# Editing a minibinder against alkylmercury lyase

The target is alkylmercury lyase from Rhipicephalus, possibly a single domain of it.

Target sequence: MAEEDINTLCLLMRPLSLDQVRSLEDDKVIPGLRLGDVQDHEEACDKVRAALKSGESRPVRLPKLAAAYCWLFARNQRLTWALFALDRSMPPVHDFTLQTLIATGLTFPGVDIGYVTLTRGRERYACAITAEKQSDPEGAQIVVGMCAWQDLPYLAMCFPGTSCATRVQRIVDGILECKCDEIFLGCYTGIDRTLAQANIHRMQPESDSESAEIDIETVD

Starting binder, the first template: MDRRRVRERIRELLRRIRRYARAASNGEDGRLYFFLRMDDDGDLTVYFYVRTDDREYRFVLEAKS

Computed backbone of the complex, before any changes:
Amino acid sequence: MAEEDINTLCLLMRPLSLDQVRSLEDDKVIPGLRLGDVQDHEEACDKVRAALKSGESRPVRLPKLAAAYCWLFARNQRLTWALFALDRSMPPVHDFTLQTLIATGLTFPGVDIGYVTLTRGRERYACAITAEKQSDPEGAQIVVGMCAWQDLPYLAMCFPGTSCATRVQRIVDGILECKCDEIFLGCYTGIDRTLAQANIHRMQPESDSESAEIDIETVD
Amino acid sequence: MDRRRVRERIRELLRRIRRYARAASNGEDGRLYFFLRMDDDGDLTVYFYVRTDDREYRFVLEAKS
Repeated sequence: MAEEDINTLCLLMRPLSLDQVRSLEDDKVIPGLRLGDVQDHEEACDKVRAALKSGESRPVRLPKLAAAYCWLFARNQRLTWALFALDRSMPPVHDFTLQTLIATGLTFPGVDIGYVTLTRGRERYACAITAEKQSDPEGAQIVVGMCAWQDLPYLAMCFPGTSCATRVQRIVDGILECKCDEIFLGCYTGIDRTLAQANIHRMQPESDSESAEIDIETVD
Repeated sequence: MDRRRVRERIRELLRRIRRYARAASNGEDGRLYFFLRMDDDGDLTVYFYVRTDDREYRFVLEAKS
């Protein structure tokens, strides 16, 4: 349900300094949010919850929450990211690539998706939030985080607040259009560490060796 | 419903949205926000928003299967 995803966002903000949290206002991620001289994380989270719970419709509310998660992904180093090596035949990763992967991988009958992408230098972040079209306020939502790096053949994914491995596997397989365990490199804590692991993989001589069975990321 | 055909419909729709959003913002830098809904018949509804510092432009597109 949407409130649980907001609560998860607030929990993930706790490791950040208060100055980092205040940048949420400076970057204008959530319209109308004012974090002026809040004294602690709890006060900041109360204001964030209020801004995200406004009575706006789902078509506005879900992308707004997704934007807040994108802001978080770029700053939080406690999230666990699953790293995948993409086929070299795939086009270079650009802003439109993540938008396309999300839309084509997560759009199904009876499911609503709100999503946003965010670029920081060579880093591309995305967040998609799925919800059943007719779910009550207590209906489950799934937050899907993604990170890619310009012109590198890697994709990192995270699933804040979601612990069901089977559901996660289906989402990843759908987005990547392949058996993701064939390209899975590992899980790493924090996006900076995840990029370091991608670079280690990229520099290994065997990373240029023969591909196994690849039938997958030709989605264009 | 053929999943490949659905994916191609979505790709074409996204290309149209980006051209339209760019024209609507007069080339200003903005964030592009998406909301997608597919009904049981395969019809797509997309809300997209272009948000700059001062303004938010809201659009609705529908594509029938």

All structures and binding outcomes here are computer predictions, not measurements.

## F34N

Q: What does F34N do in the binder's first strand?

A: It is expected to enhance affinity. Phe34 rests against target Gln99 and Tyr115, pairing backbones with the latter. Asn34 keeps that pairing and adds a hydrogen bond to Tyr115's backbone, which may explain the gain. This design becomes the template.

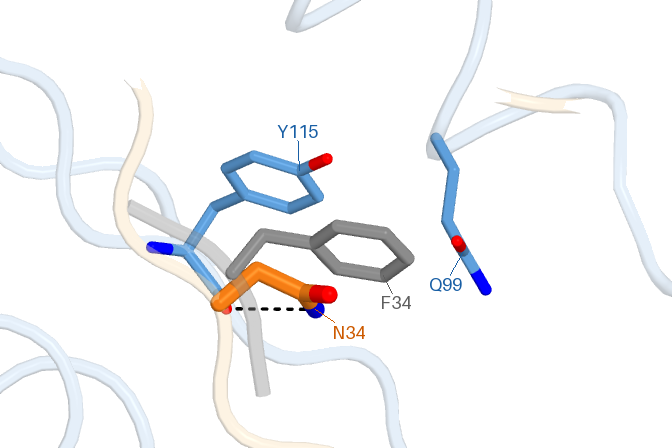
F34N beside target Gln99 and Tyr115, with the old side chain gray, the new orange and target residues blue. Throughout, dashed lines are the polar contacts of just the one model drawn; some don't hold up in repeat predictions, and the text doesn't count them.

## R7Y and R37K

Q: What about R7Y in the first helix, with R37K in the first strand?

A: This is a poorer predicted binder. Tyr7 lies against target Thr100 and Thr104 but lacks arginine's salt bridge to Glu177 and hydrogen bond to Gly174. The shorter Lys37 loses the bridge to target Asp112. Either loss could matter, and the template stays.

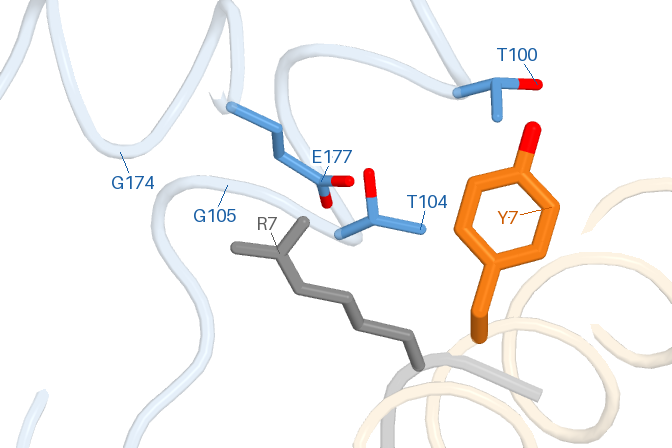
R7Y with target Thr100, Thr104, Gly174 and Glu177.

## I10V and N34S

Q: How does the helix edit I10V fare with N34S?

A: Predicted affinity is about unchanged, so the template stands. Val10 touches target Ala103, Thr104 and Thr107, as isoleucine does. Ser34 preserves the backbone pairing with target Tyr115, though not the extra hydrogen bond.

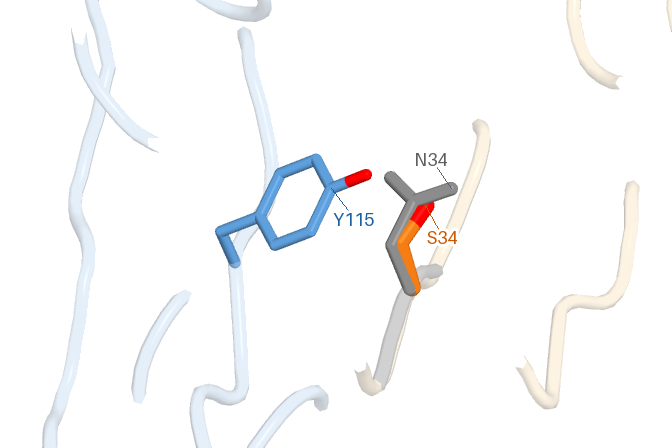
N34S beside target Tyr115.

## F35A and Y47V

Q: Suppose the first two strands receive F35A and Y47V?

A: The modelled interface deteriorates sharply. Phe35 spans target Arg58, Pro59, Leu62 and Asp112, whereas alanine reaches only Pro59. Val47 loses tyrosine's contact with that proline. Removing both rings probably leaves this patch poorly covered, and neither edit is kept.

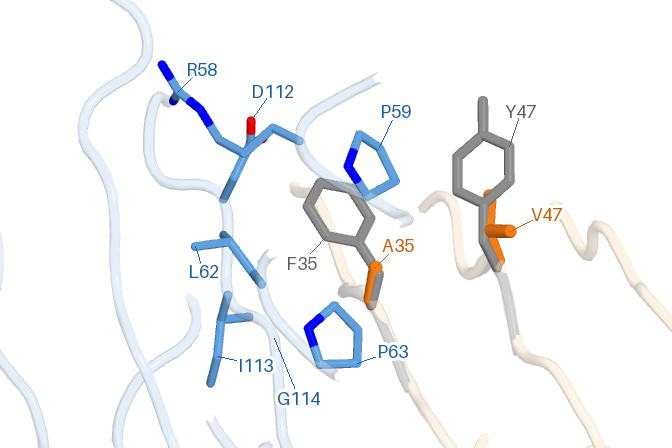
F35A and Y47V with target Arg58, Pro59, Leu62 and Asp112.

## L14H and R18L

Q: What follows from L14H and R18L, both in the first helix?

A: The pair is expected to enhance affinity. Leu14 lies against target Phe96, Thr100 and Ala103; His14 instead nestles among Gln99, Thr100 and Tyr115, hydrogen-bonding to the last two. Leu18 gives up arginine's contact with target Phe96. The new bonds are a plausible cause, though neither edit is tested alone. Both enter the template.

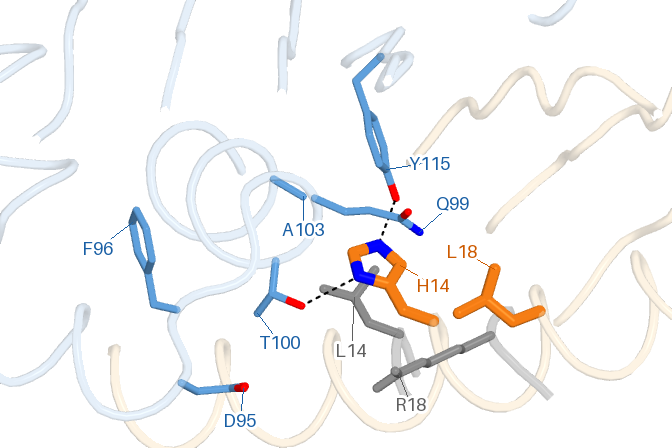
L14H and R18L with target Phe96, Gln99, Thr100 and Tyr115.

## I10Y and R58L

Q: What if I10Y accompanies R58L in the third strand?

A: The result is a much poorer predicted binder and is set aside. Tyr10 hydrogen-bonds to target Tyr115 but leaves Thr104 and Thr107, while binder His14 loses its hydrogen bonds, suggesting that the ring crowds it. Leu58 also forfeits a salt bridge to target Glu56.

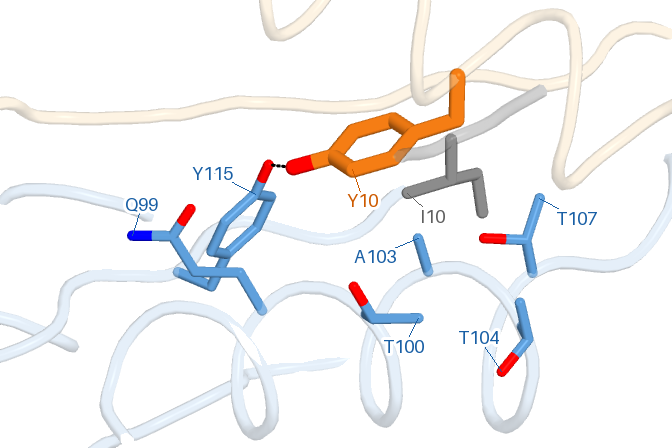
I10Y with target Ala103, Thr104, Thr107 and Tyr115.

## Y47R

Q: What does Y47R alone do in the second strand?

A: The modelled interface holds roughly steady. Arginine's long chain meets target Pro59 as the tyrosine ring does, so an aromatic residue seems optional here. The template keeps Tyr47.

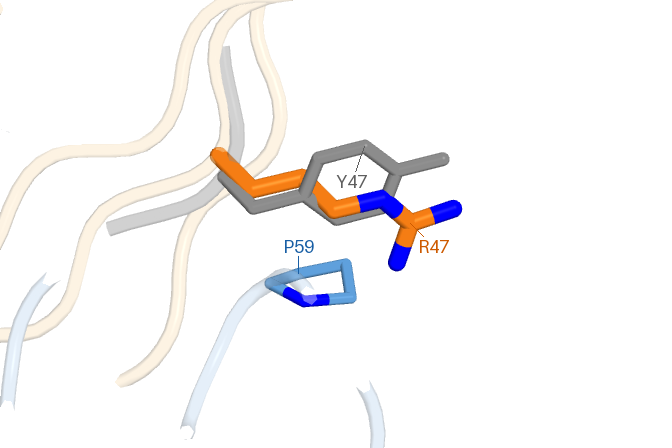
Y47R beside target Pro59.

## R11L and R31T

Q: And R11L in the first helix, with R31T in the first strand?

A: These edits are expected to reduce affinity. Leu11 trades a salt bridge with target Asp95 for contact with Phe96 and Thr100. Thr31 only grazes target Val116, losing arginine's hydrogen bond to the Asp27 backbone. Long polar side chains may suit these sites better, and both arginines stay.

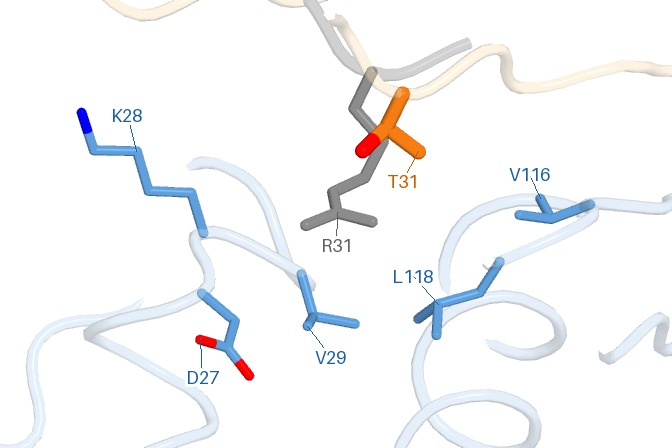
R31T with target Asp27, Val29 and Val116.

## N34F and R51A

Q: What happens when the reversion N34F joins R51A in the second strand?

A: Predicted binding stays about level, leaving the template in place. Phe34 regains contact with target Gln99 and retains the Tyr115 backbone pairing, while Ala51, like arginine, touches target Pro31. Asparagine's earlier advantage may therefore depend on context.

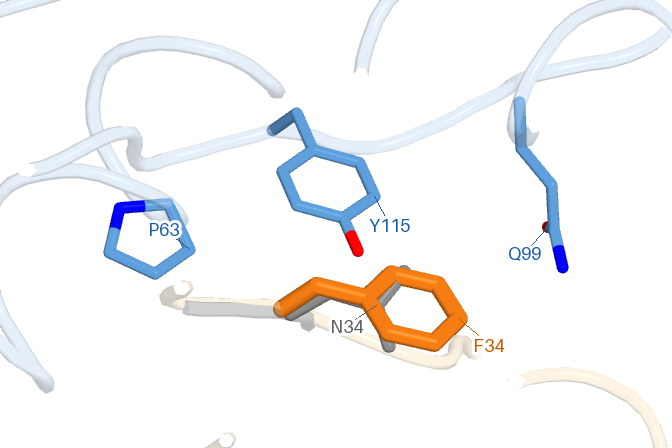
N34F with target Gln99 and Tyr115.

## I10V and R51A

Q: How do I10V and R51A behave together?

A: They give a poorer predicted binder, although each has appeared in a neutral design. Val10 keeps isoleucine's target partners, but Ala51 now loses target Pro31, and binder Arg58 its bridge to target Glu56. The contacts do not settle which edit is responsible, and neither is adopted.

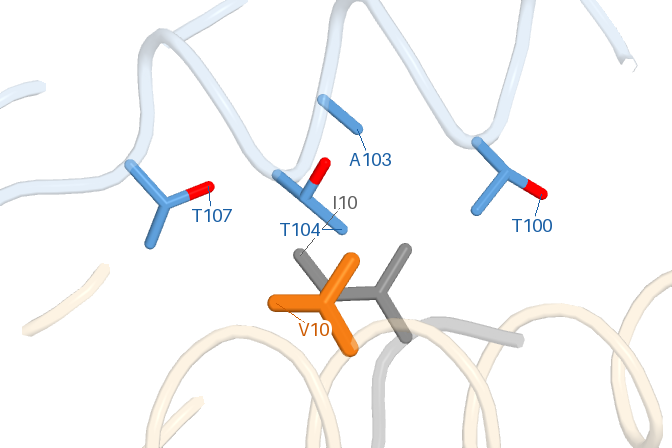
I10V with target Ala103, Thr104 and Thr107.

## F35Q and D40S

Q: What comes of F35Q with the loop edit D40S?

A: The modelled interface deteriorates, so the template remains. Gln35 touches target Pro59 and Gly114 but misses Arg58, Leu62 and Asp112. Binder residue 40 only brushes the target near Pro109 in either form, making the missing ring the likelier cause.

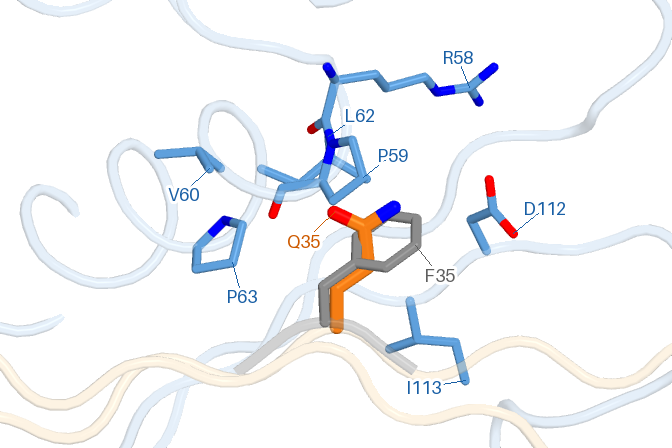
F35Q with target Arg58, Pro59, Leu62 and Asp112.

## I10T and R51A

Q: What if R51A is paired with I10T?

A: This is expected to reduce affinity greatly, and the design is dropped. Of isoleucine's target partners, Thr10 retains only Ala103, and binder His14 loses hold of target Thr100. Ala51 skims target Pro31. The milder decline with I10V and R51A points to threonine, which resembles valine in shape but carries a polar hydroxyl.

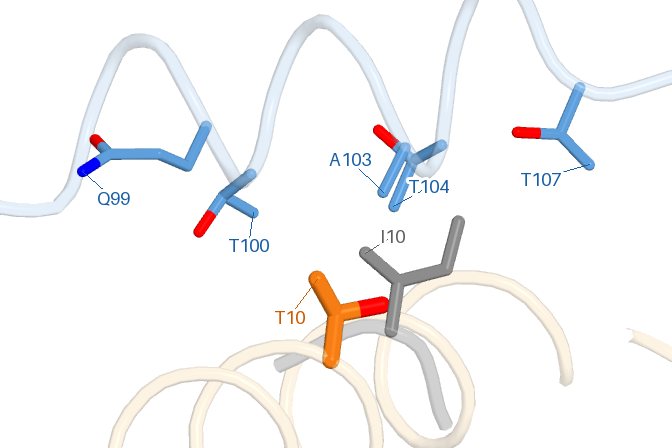
I10T with target Ala103, Thr104 and Thr107.

## Y49M and V60K

Q: What do Y49M and V60K do in the second and third strands?

A: The modelled interface improves, and both edits join the template. Met49 gives up tyrosine's contacts with target Pro59 and Val60 and only skirts Pro31. Binder residue 60 makes no lasting target contact before or after. The contacts leave this gain unexplained.

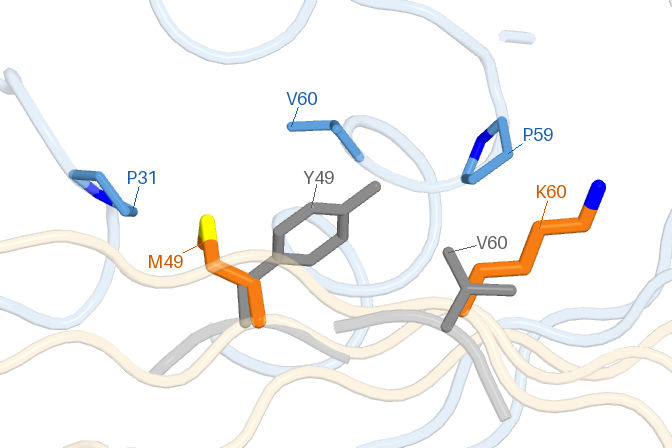
Y49M and V60K with target Pro31, Pro59 and Val60.

## H14A and R37Y

Q: How does H14A fare alongside R37Y?

A: It makes a poorer predicted binder. Ala14 cannot form histidine's hydrogen bonds to target Thr100 and Tyr115. Tyr37 still touches target Asp112 and Lys133 but has no charge for a salt bridge. Both losses may contribute, and the template is retained.

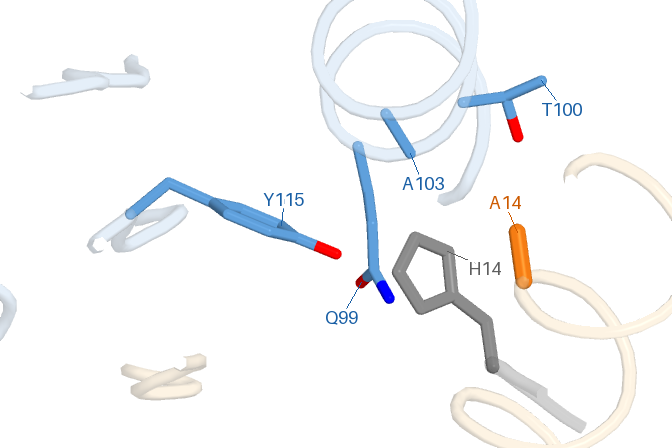
H14A with target Gln99, Thr100 and Tyr115.

## I10K and L36K

Q: What about I10K in the helix with L36K in the first strand?

A: Predicted binding deteriorates severely, and the binder cannot be placed reliably, so its contacts are unknown. In the template, Ile10 and Leu36 both touch target Thr107, with Leu36 also against Ile113. Burying charges there is probably costly. Neither edit is kept.

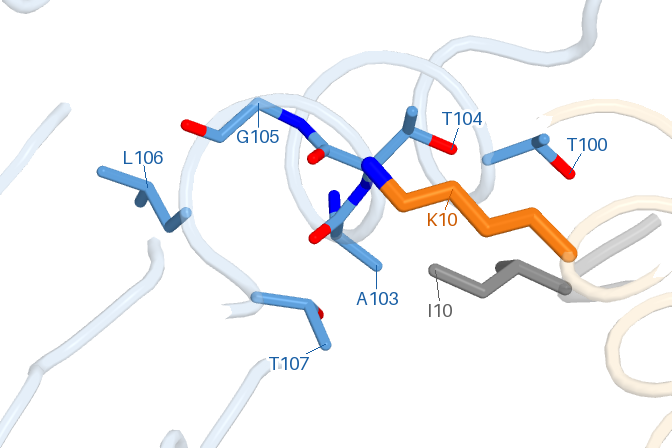
I10K, laid onto the template's pose, with target Ala103, Thr104 and Thr107.

## What the target wants

The best design carries F34N, L14H, R18L, Y49M and V60K. It is a far better predicted binder than the start, with a confidently modelled interface.

Final sequence: MDRRRVRERIRELHRRILRYARAASNGEDGRLYNFLRMDDDGDLTVYFMVRTDDREYRFKLEAKS

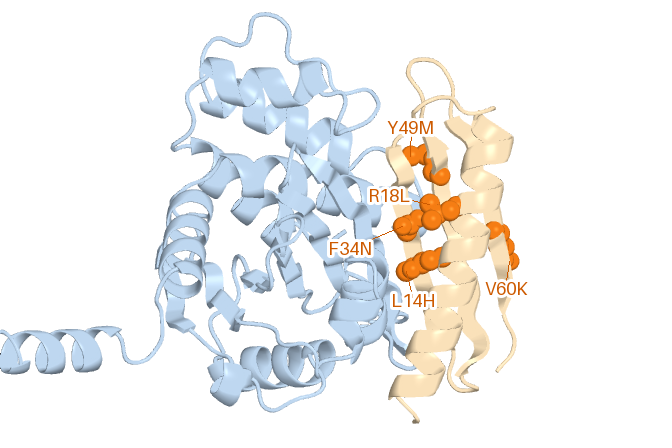
The final complex, with the target pale blue, the binder pale orange and side chains changed from the start as orange spheres.

The predictions favor a binder strand whose residues 34, 36 and 38 pair backbones with target Tyr115, Ile113 and Gly110. Along it, they favor asparagine at 34, though alternatives can be tolerated, an aromatic ring at 35 over target Pro59 and Leu62, and nonpolar Leu36 and Met38.

On the binder's helix, they favor a medium-sized hydrophobic residue at 10, preferably isoleucine, and histidine at 14 to bond with target Thr100 and Tyr115. Binder arginines at 7, 31 and 37 appear suited to target Glu177, the Asp27 backbone and Asp112, respectively. Binder position 47 accepts tyrosine or arginine.

Although most evidence comes from paired edits, the predictions argue against polar or bulky residues at 10, charge at 36, losing the ring at 35, and stripping away those hydrogen bonds and salt bridges.